The target is the cell wall protein PhiA from Pleosporales.

Target sequence: MKYTFAAAALFTSVFAQGYCPAPQPTPTPTPQVEYFSVISARSASPIHFLPLQANGGRFFLGGEPSASCPDGVGACPPGNITSLIGGDGSLSLGSIVPQQVYVAIDGTLSYTGTDGAPLPAGAIANMFEKTDPEGSTLGTLSYDTGFLACPQTDGRYQVYGQRDGVSFVGTCLGFSAITSDVDGPTAYQY

Starting minibinder: SKKGIIARFPFVAKIIFKLFIDKVNAKIRENGKITKEEFEAHAEEFKQNMKNLVERYAKLLAQ

The predicted pose of the binder on its target:
């Protein structure tokens, strides 16, 4: 309720007149680690504007992240959203414990556990690219030949990266991954 | 969890609003202004996206 009313109120006040907004200079921020979150975009589909969530070694549109805060590590971030870092070829979760993102040999968009094990054989971990258009507060995340979202019986969509030799059923949907910068890290581990 | 769903709603709503603002600002940057028709088209898209978001989250909270 609070955020719905605030959004509606801001929205309605802009209709009244023609617009001549003065440009405002944006201060140059101090560089810092760029954590970002992702939502899917596919107009006129069930997956339009679903949050990307890390859960159980995989990624889903919708649902809950599998964030945890082990005993003895102190205060943890809230763990109620998923964030990422990188997008310069490689991609990692925006977690305190290092967790690397990859596309498995079967196409599953995946991430490493907390035990430091190497990537599985055949994993693609170097084709992720974050693009930030000039003058926009939002960017995009891409992977090589694109992302697919495949419906699950629990109402989530499991995310895959397309790759040669992997076929997907006709109910899977492609989508654009929109990025928004966030303060991170967003979880201790996923 | 209902706490997680509630926490994520303002986050997604903010992104939808940023998308609307970015579209308006891009038009002003390109043309020096935005027409009433252009603004109203983007505003209607924003309203529809917000309506769909509210309906989705209402269903999630009802389960």
């Amino acid at each position: 309720m609070k955020y719905t009313f605030a959004a509606a109120a801001l929205f309605t006040s802009v209709f009244a007149q023609g617009y001549c907004p003065a440009p405002q200079p944006t201060p140059t921020p101090t560089p810092q680690v760029e954590y970002f979150s992702v939502i899917s975009a596919r107009s006129a589909s069930p997956i339009h504007f679903l949050p990307l969530q890390a859960n159980g070694g995989r990624f889903f549109l919708g649902g809950e992240p599998s964030a945890s805060c082990p005993d003895g590590v102190g205060a943890c971030p809230p763990g109620n959203i998923t964030s990422l870092i990188g997008g310069d070829g490689s991609l990692s979760l925006g977690s305190i414990v290092p967790q690397q993102v990859y596309v498995a040999i079967d196409g599953t968009l995946s991430y490493t556990g907390t035990d430091g094990a190497p990537l599985p054989a055949g994993a693609i971990a170097n084709m992720f690219e974050k693009t930030d258009p000039e003058g926009s507060t939002l960017g995009t995340l891409s992977y090589d030949t694109g992302f697919l979202a495949c419906p699950q019986t629990d109402g989530r969509y499991q995310v895959y990266g397309q790759r040669d030799g992997v076929s997907f059923v006709g109910t899977c949907l492609g989508f654009s991954a929109i990025t928004s910068d966030v303060d991170g890290p967003t979880a201790y581990q996923y | 969890s209902k706490k997680g769903i509630i926490a994520r709603f303002p986050f997604v709503a903010k992104i939808i609003f940023k998308l609307f603002i970015d579209k308006v600002n891009a038009k002003i940057r390109e043309n020096g202004k935005i027409t009433k028709e252009e603004f109203e088209a983007h505003a209607e898209e924003f309203k529809q996206n917000m309506k769909n978001l509210v309906e989705r989250y209402a269903k999630l909270l009802a389960q």

All structures and outcomes described here are computed predictions, and none has been tested experimentally.

Candidate 1 changes binder Arg8 to Leu, Ala43 to Leu and Asn49 to Asp, and is predicted to associate far more readily than the starting design. Leu8 gives up the arginine's salt bridge to target Glu64 and hydrogen bond to the target Asn80 backbone, and only grazes that surface. Leu43 makes no steady contact, Asp49 rests against target Phe49 as Asn did, and binder Ile5 gains packing against target Glu64. These contacts do not readily explain the gain. All three mutations are carried forward.

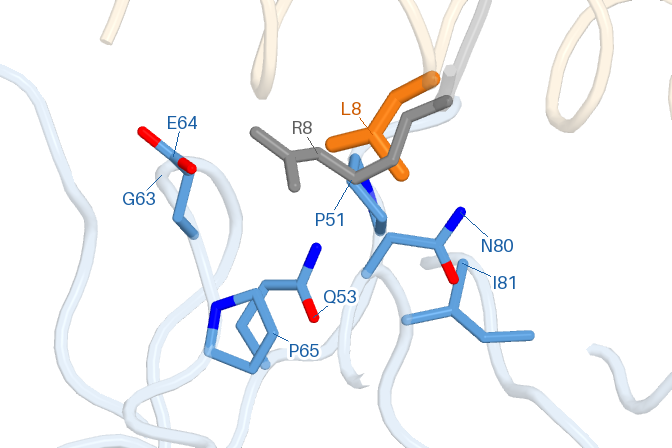
Arg8 to Leu near target Glu64, Asn80 and Ile81, with the old side chain gray, the new one orange and target residues blue. These views use one predicted model apiece and draw its polar contacts as dashes; the discussion ignores those that don't recur across predictions.

Candidate 2 places Ile16 to Ala and Arg29 to Ile on the binder: predicted binding is far below that of the best design so far. Ala16 still meets target Phe49, but Ile29 loses the hydrogen bond to the target Gly135 backbone and most of the packing there. Either that loss or the smaller nonpolar surface of alanine could be responsible.

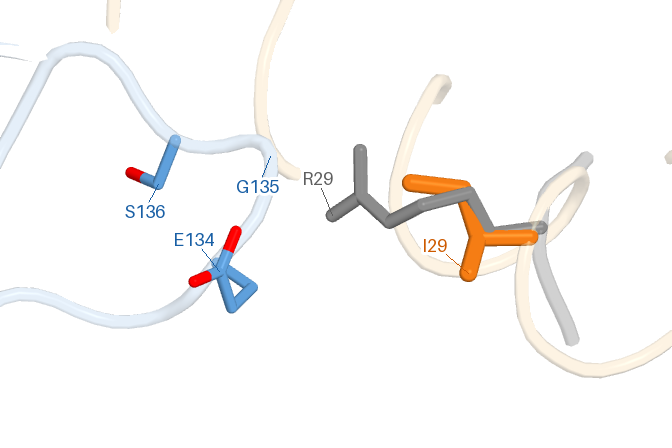
Arg29 to Ile beside target Glu134, Gly135 and Ser136.

In candidate 3, Ile5 to Phe, Ile15 to Lys and Asp22 to Ile, when placed in the best design so far, shift predicted binding very unfavorably. No reliable bound arrangement emerges. Binder Ile15 previously lay against target Ile39, Leu138 and Ser180, where a charge is probably costly to bury, and an isoleucine side chain cannot replace the hydrogen bonds from Asp22 to target Thr137 and Leu138.

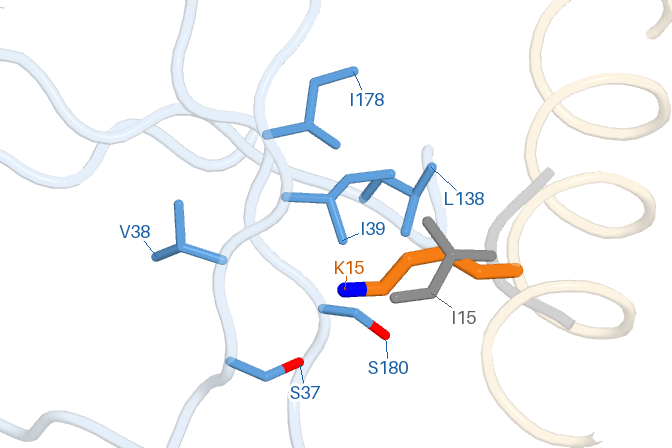
Ile15 to Lys, overlaid on the earlier design's pose, near target Ile39, Leu138 and Ser180.

With binder Phe11 to Leu and Ile16 to Val, in candidate 4, predicted binding goes down. Leu11 keeps target Ile81 but loses Ser37, and Val16 stays against target Phe49. Binder Asp22 also loses part of its hold on target Thr137 and Leu138. Despite new contacts elsewhere, the two smaller side chains may fill the interface less well.

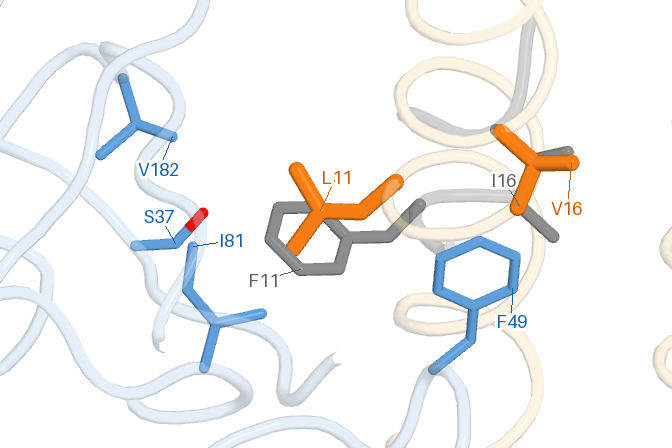
Phe11 to Leu and Ile16 to Val with target Ser37, Phe49, Ile81 and Val182.

Candidate 5, binder Ser1 to Glu and Val12 to Ala, signals a large possible loss of predicted affinity. The binder cannot be placed with confidence. The Ser1 backbone previously bonded to target Glu64, so a glutamate there might be repelled, while alanine would reduce the already light contact of Val12 with target Phe49 and Pro51.

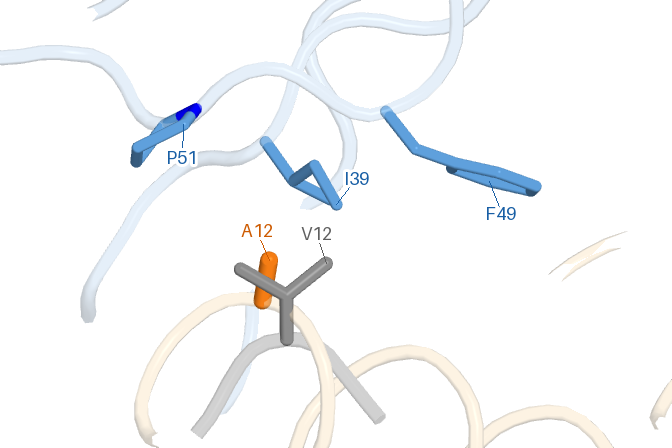
Val12 to Ala near target Ile39, Phe49 and Pro51.

Candidate 6, carrying Val12 to Asn and Asp49 to Ser, is expected to associate far less readily than the best design so far. Its position on the target is uncertain. Both replaced binder residues lay beside target Phe49, and a polar amide at position 12 may find no hydrogen-bond partner in that nonpolar setting. The effect of the serine cannot be separated from this.

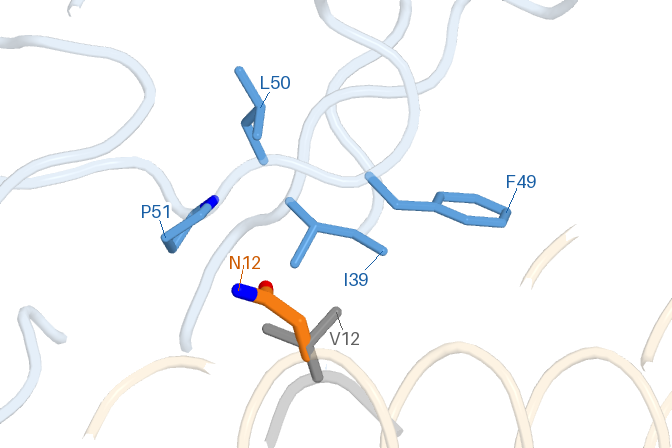
Val12 to Asn among target Ile39, Phe49, Leu50 and Pro51.

Candidate 7 puts Ile5 to Met, Ile15 to Thr and Asp49 to Leu on the binder: modelled binding is sharply down. No dependable complex is obtained. The original side chains all packed against the target, at Glu64, the Ile39 and Leu138 patch, and Phe49 respectively. A shorter, more polar residue at binder position 15 is one plausible cause.

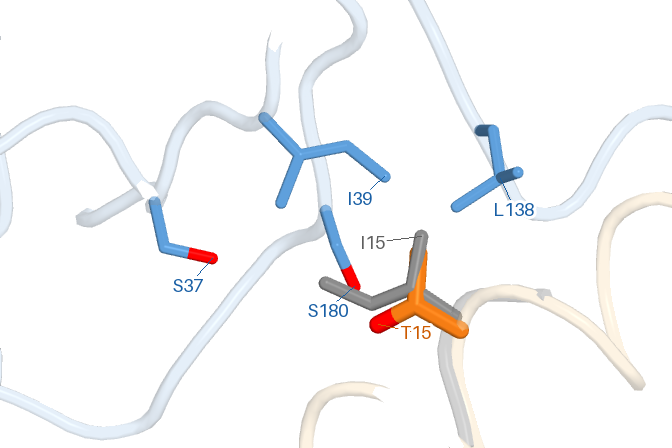
Ile15 to Thr, superimposed on the earlier design's pose, with target Ser37, Ile39, Leu138 and Ser180.

Leu8 to Met, Asp22 to Gln and Asp49 to Asn, introduced into the binder as candidate 8, shift computed binding strongly for the worse. Met8 lies against target Pro51 and Ile81, and Asn49 retains target Phe49. Gln22, however, bonds only to target Ser136, abandoning Thr137 and Leu138, and binder Arg29 releases target Gly135. The short carboxylate of aspartate probably fits this target loop better than a longer, neutral amide.

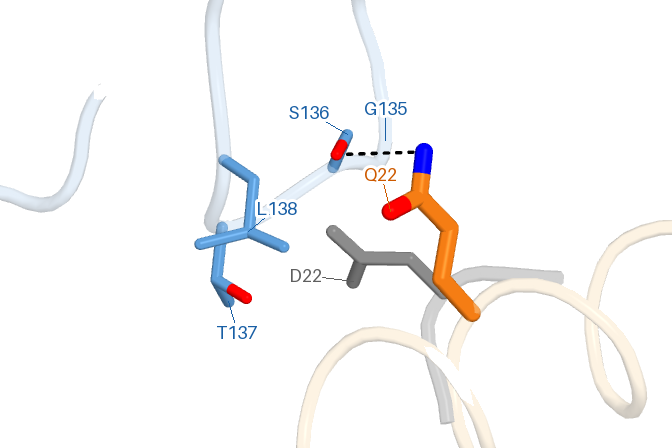
Asp22 to Gln beside the target loop from Gly135 to Leu138.

With binder Phe11 to Tyr, Asp49 to Ser and Arg56 to Pro, in candidate 9, predicted binding falls steeply. The binding mode is unresolved. Proline cannot reproduce the hydrogen bonds from Arg56 to the backbone of target His48 and Phe49, and it may distort the binder's second helix. Tyrosine also adds a hydroxyl to a ring that lay against target Ser37 and Ile81.

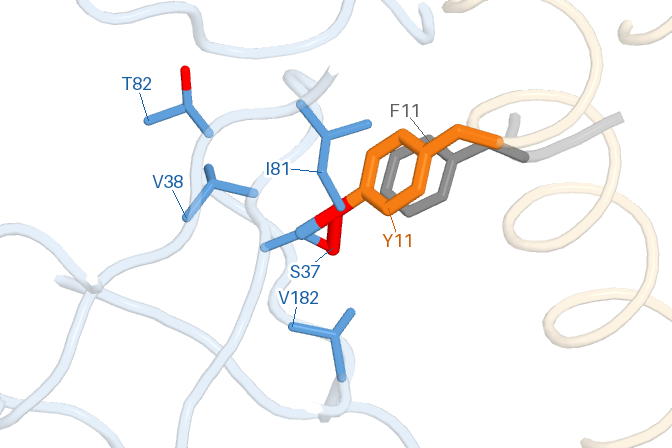
Phe11 to Tyr near target Ser37, Ile81 and Val182.

Candidate 10, binder Leu8 to Phe and Phe11 to Met, points to a large loss of modelled affinity. Phe8 packs more fully than leucine against target Pro51, Gln53 and Ile81, but Met11 leaves Ile81 and merely brushes target Ser37. Binder Ser1 and Ile5 both lose target Glu64. Added bulk at position 8 apparently does not make up for these losses, and may contribute to them.

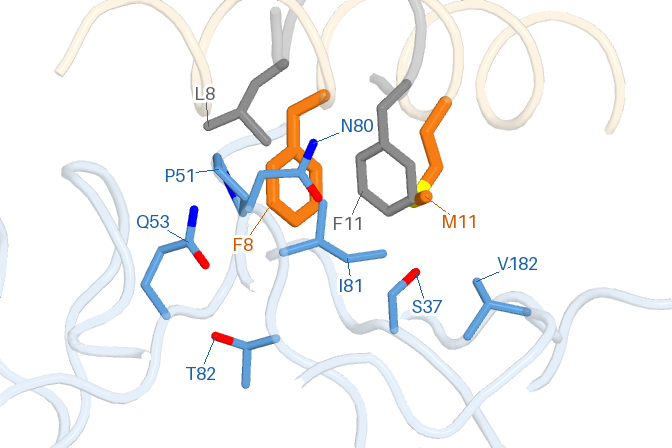
Leu8 to Phe and Phe11 to Met with target Ser37, Pro51, Gln53 and Ile81.

Candidate 11, with Ile15 to Ser, Ile16 to Leu and Leu19 to Gln, is predicted to associate much less readily than the best design so far. No trustworthy pose results. These three binder positions previously covered target Ile39, Phe49 and Leu138, and making two of them polar probably removes much of the interface's hydrophobic center.

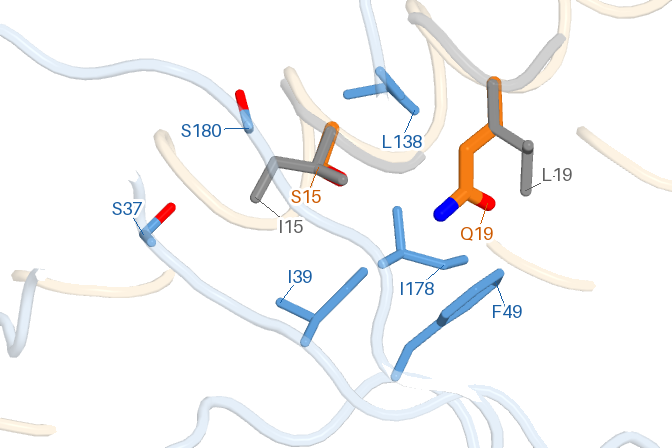
Ile15 to Ser and Leu19 to Gln, laid onto the earlier design's pose, near target Ile39, Phe49 and Leu138.

Candidate 12 brings Phe11 to Pro, Lys18 to Arg and Arg29 to Ala to the binder: expected binding is far lower. The new contacts cannot be assigned reliably. Proline removes an aromatic ring and probably disturbs the first helix, and alanine is likely too short to reach target Gly135. Whether arginine could preserve the contacts of Lys18 with target Leu138 and Ser180 remains open.

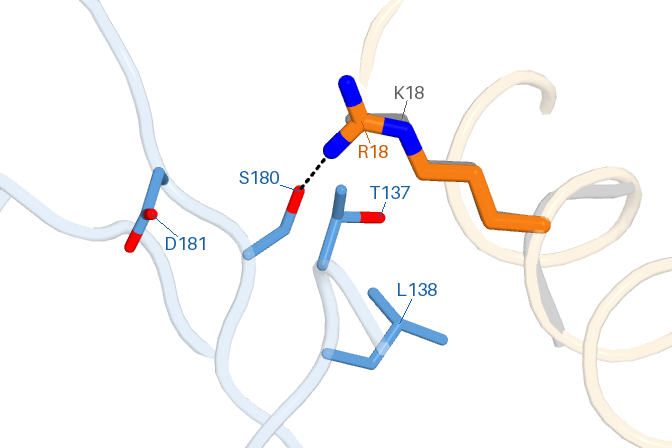
Lys18 to Arg near target Thr137, Leu138, Ser180 and Asp181.

In candidate 13, Ser1 to Asn and Phe17 to Leu, when made in the best design so far, shift predicted binding unfavorably. Asn1 loses the backbone hydrogen bond to target Glu64. Binder Ile5 also leaves that glutamate, and Ile15 parts from target Leu138. Position 17 has no steady target contact in either form, so any effect there is presumably indirect.

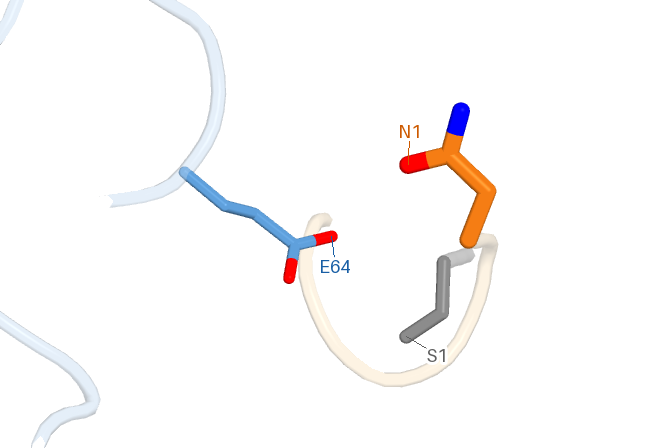
Ser1 to Asn beside target Glu64.

With binder Leu8 to Lys, Ile16 to Met and Arg56 to Lys, in candidate 14, computed binding drops sharply. Lys8 forms a salt bridge with target Glu64 and bonds to the target Asn80 backbone, and Met16 keeps target Phe49. Lys56 holds the backbone of target His48 but not Phe49, perhaps because an amine spans fewer acceptors than a guanidinium group. Binder Ser1 and Ile5 also lose their contacts.

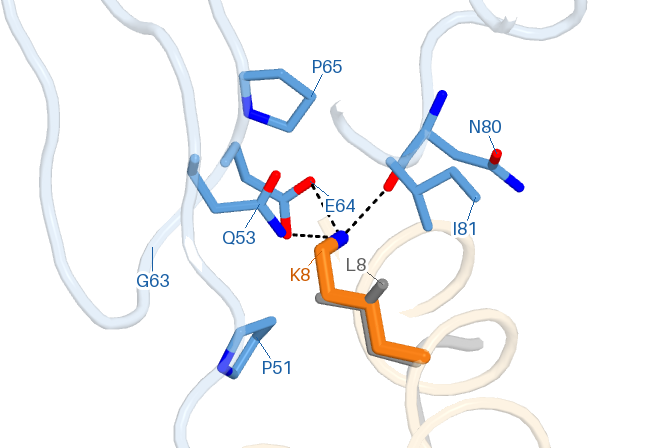
Leu8 to Lys near target Glu64, Asn80 and Ile81.

Candidate 15, binder Leu8 to Arg and Lys33 to Glu, indicates a gain in predicted affinity. Arg8 recovers the salt bridge to target Glu64 and the backbone bond to target Asn80, and lies against Asn80 and Ile81. Binder Ala7, Lys18 and Arg56 gain contacts with target Asn80, Thr137 and Pro46 respectively, while Ile5 loses target Glu64. Glu33, in a binder loop, has no steady contact, so arginine is the likelier contributor, although it is not tested alone. Both mutations are carried forward.

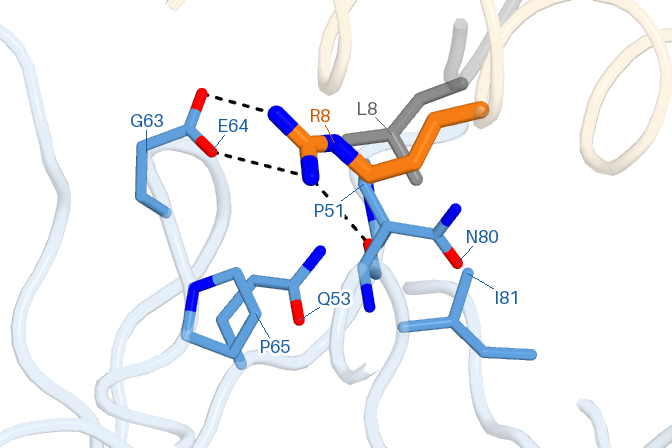
Leu8 to Arg with target Pro51, Glu64, Asn80 and Ile81.

Candidate 16, carrying His42 to Leu and Asp49 to Asn, is predicted to associate about as readily as the best design so far, now candidate 15. Binder position 42 makes no lasting contact, and Asn49 meets target Phe49 as Asp does, suggesting that the charge matters little there. Neither mutation is kept.

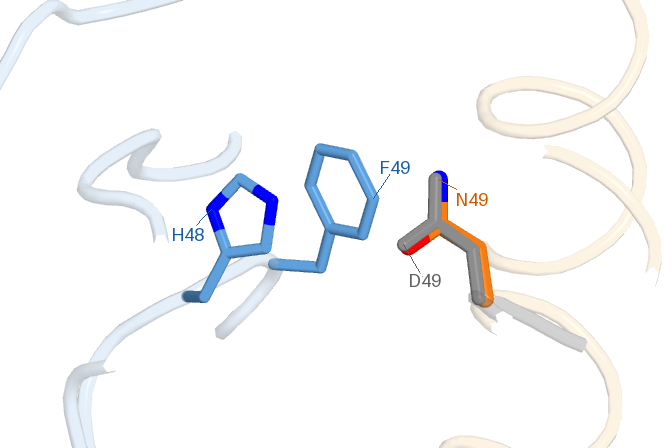
Binder Asp49 to Asn beside target His48 and Phe49.

Candidate 17 places Lys18 to Asp, Asp49 to Ser and Arg56 to Phe on the binder: predicted binding is greatly reduced. No well-defined complex emerges. A phenyl ring cannot donate the hydrogen bonds that Arg56 made to the backbone of target Pro46, His48 and Phe49, and aspartate lacks the long chain that Lys18 laid against target Thr137 and Leu138.

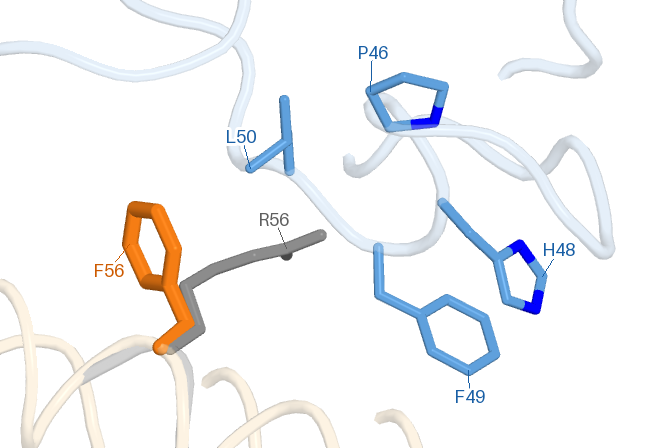
Arg56 to Phe, overlaid on the earlier design's pose, with target Pro46, His48, Phe49 and Leu50.

In candidate 18, Lys3 to Glu and His42 to Leu, when placed in the best design so far, leave predicted binding about where it was. Neither position steadily touches the target before or after, which may explain the tolerance, although binder Arg56 loses its bond to target Pro46. The mutations are not retained.

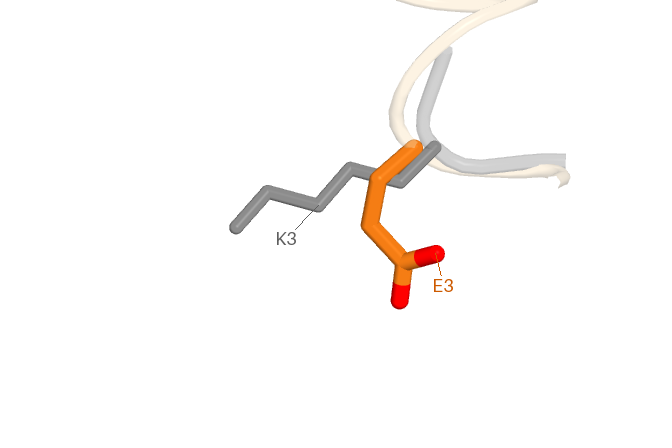
Lys3 to Glu, with no target residue close enough to draw.

Candidate 15 is the best design overall, with a confidently modelled interface and far better predicted binding than the start. Its net mutations are Lys33 to Glu, Ala43 to Leu and Asn49 to Asp. Only the last touches the target, and reversing it in candidate 16 makes little difference, so direct contacts do not explain the improvement. An effect on the binder's own fold is possible.

Final sequence: SKKGIIARFPFVAKIIFKLFIDKVNAKIRENGEITKEEFEAHLEEFKQDMKNLVERYAKLLAQ

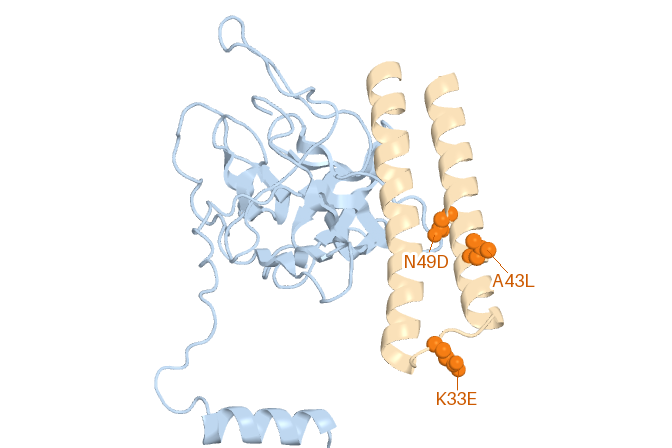
The final complex, with the target pale blue, the binder pale orange and side chains that differ from the start as orange spheres.

The predictions favor a binder with a hydrophobic center and polar anchors around it, although every inference rests on mutations made in combination. The center consists of binder Ile15, Ile16 and Leu19 over target Ile39, Phe49 and Leu138, with Val12 alongside and Phe11 against target Ser37 and Ile81. At the edges, the favored binder residues are Asp22 for hydrogen bonds to target Thr137 and Leu138, Arg56 for the backbone of target Pro46, His48 and Phe49, and Arg8 for target Glu64 and Asn80, though leucine is tolerated at position 8. Binder Ser1, Lys18 and Arg29 supply supporting contacts, and position 49 accepts Asp or Asn.

The predictions disfavor smaller, polar or charged residues in the center, proline within the helices, and replacements for binder Asp22 or Arg56 that give up hydrogen bonds to the target backbone.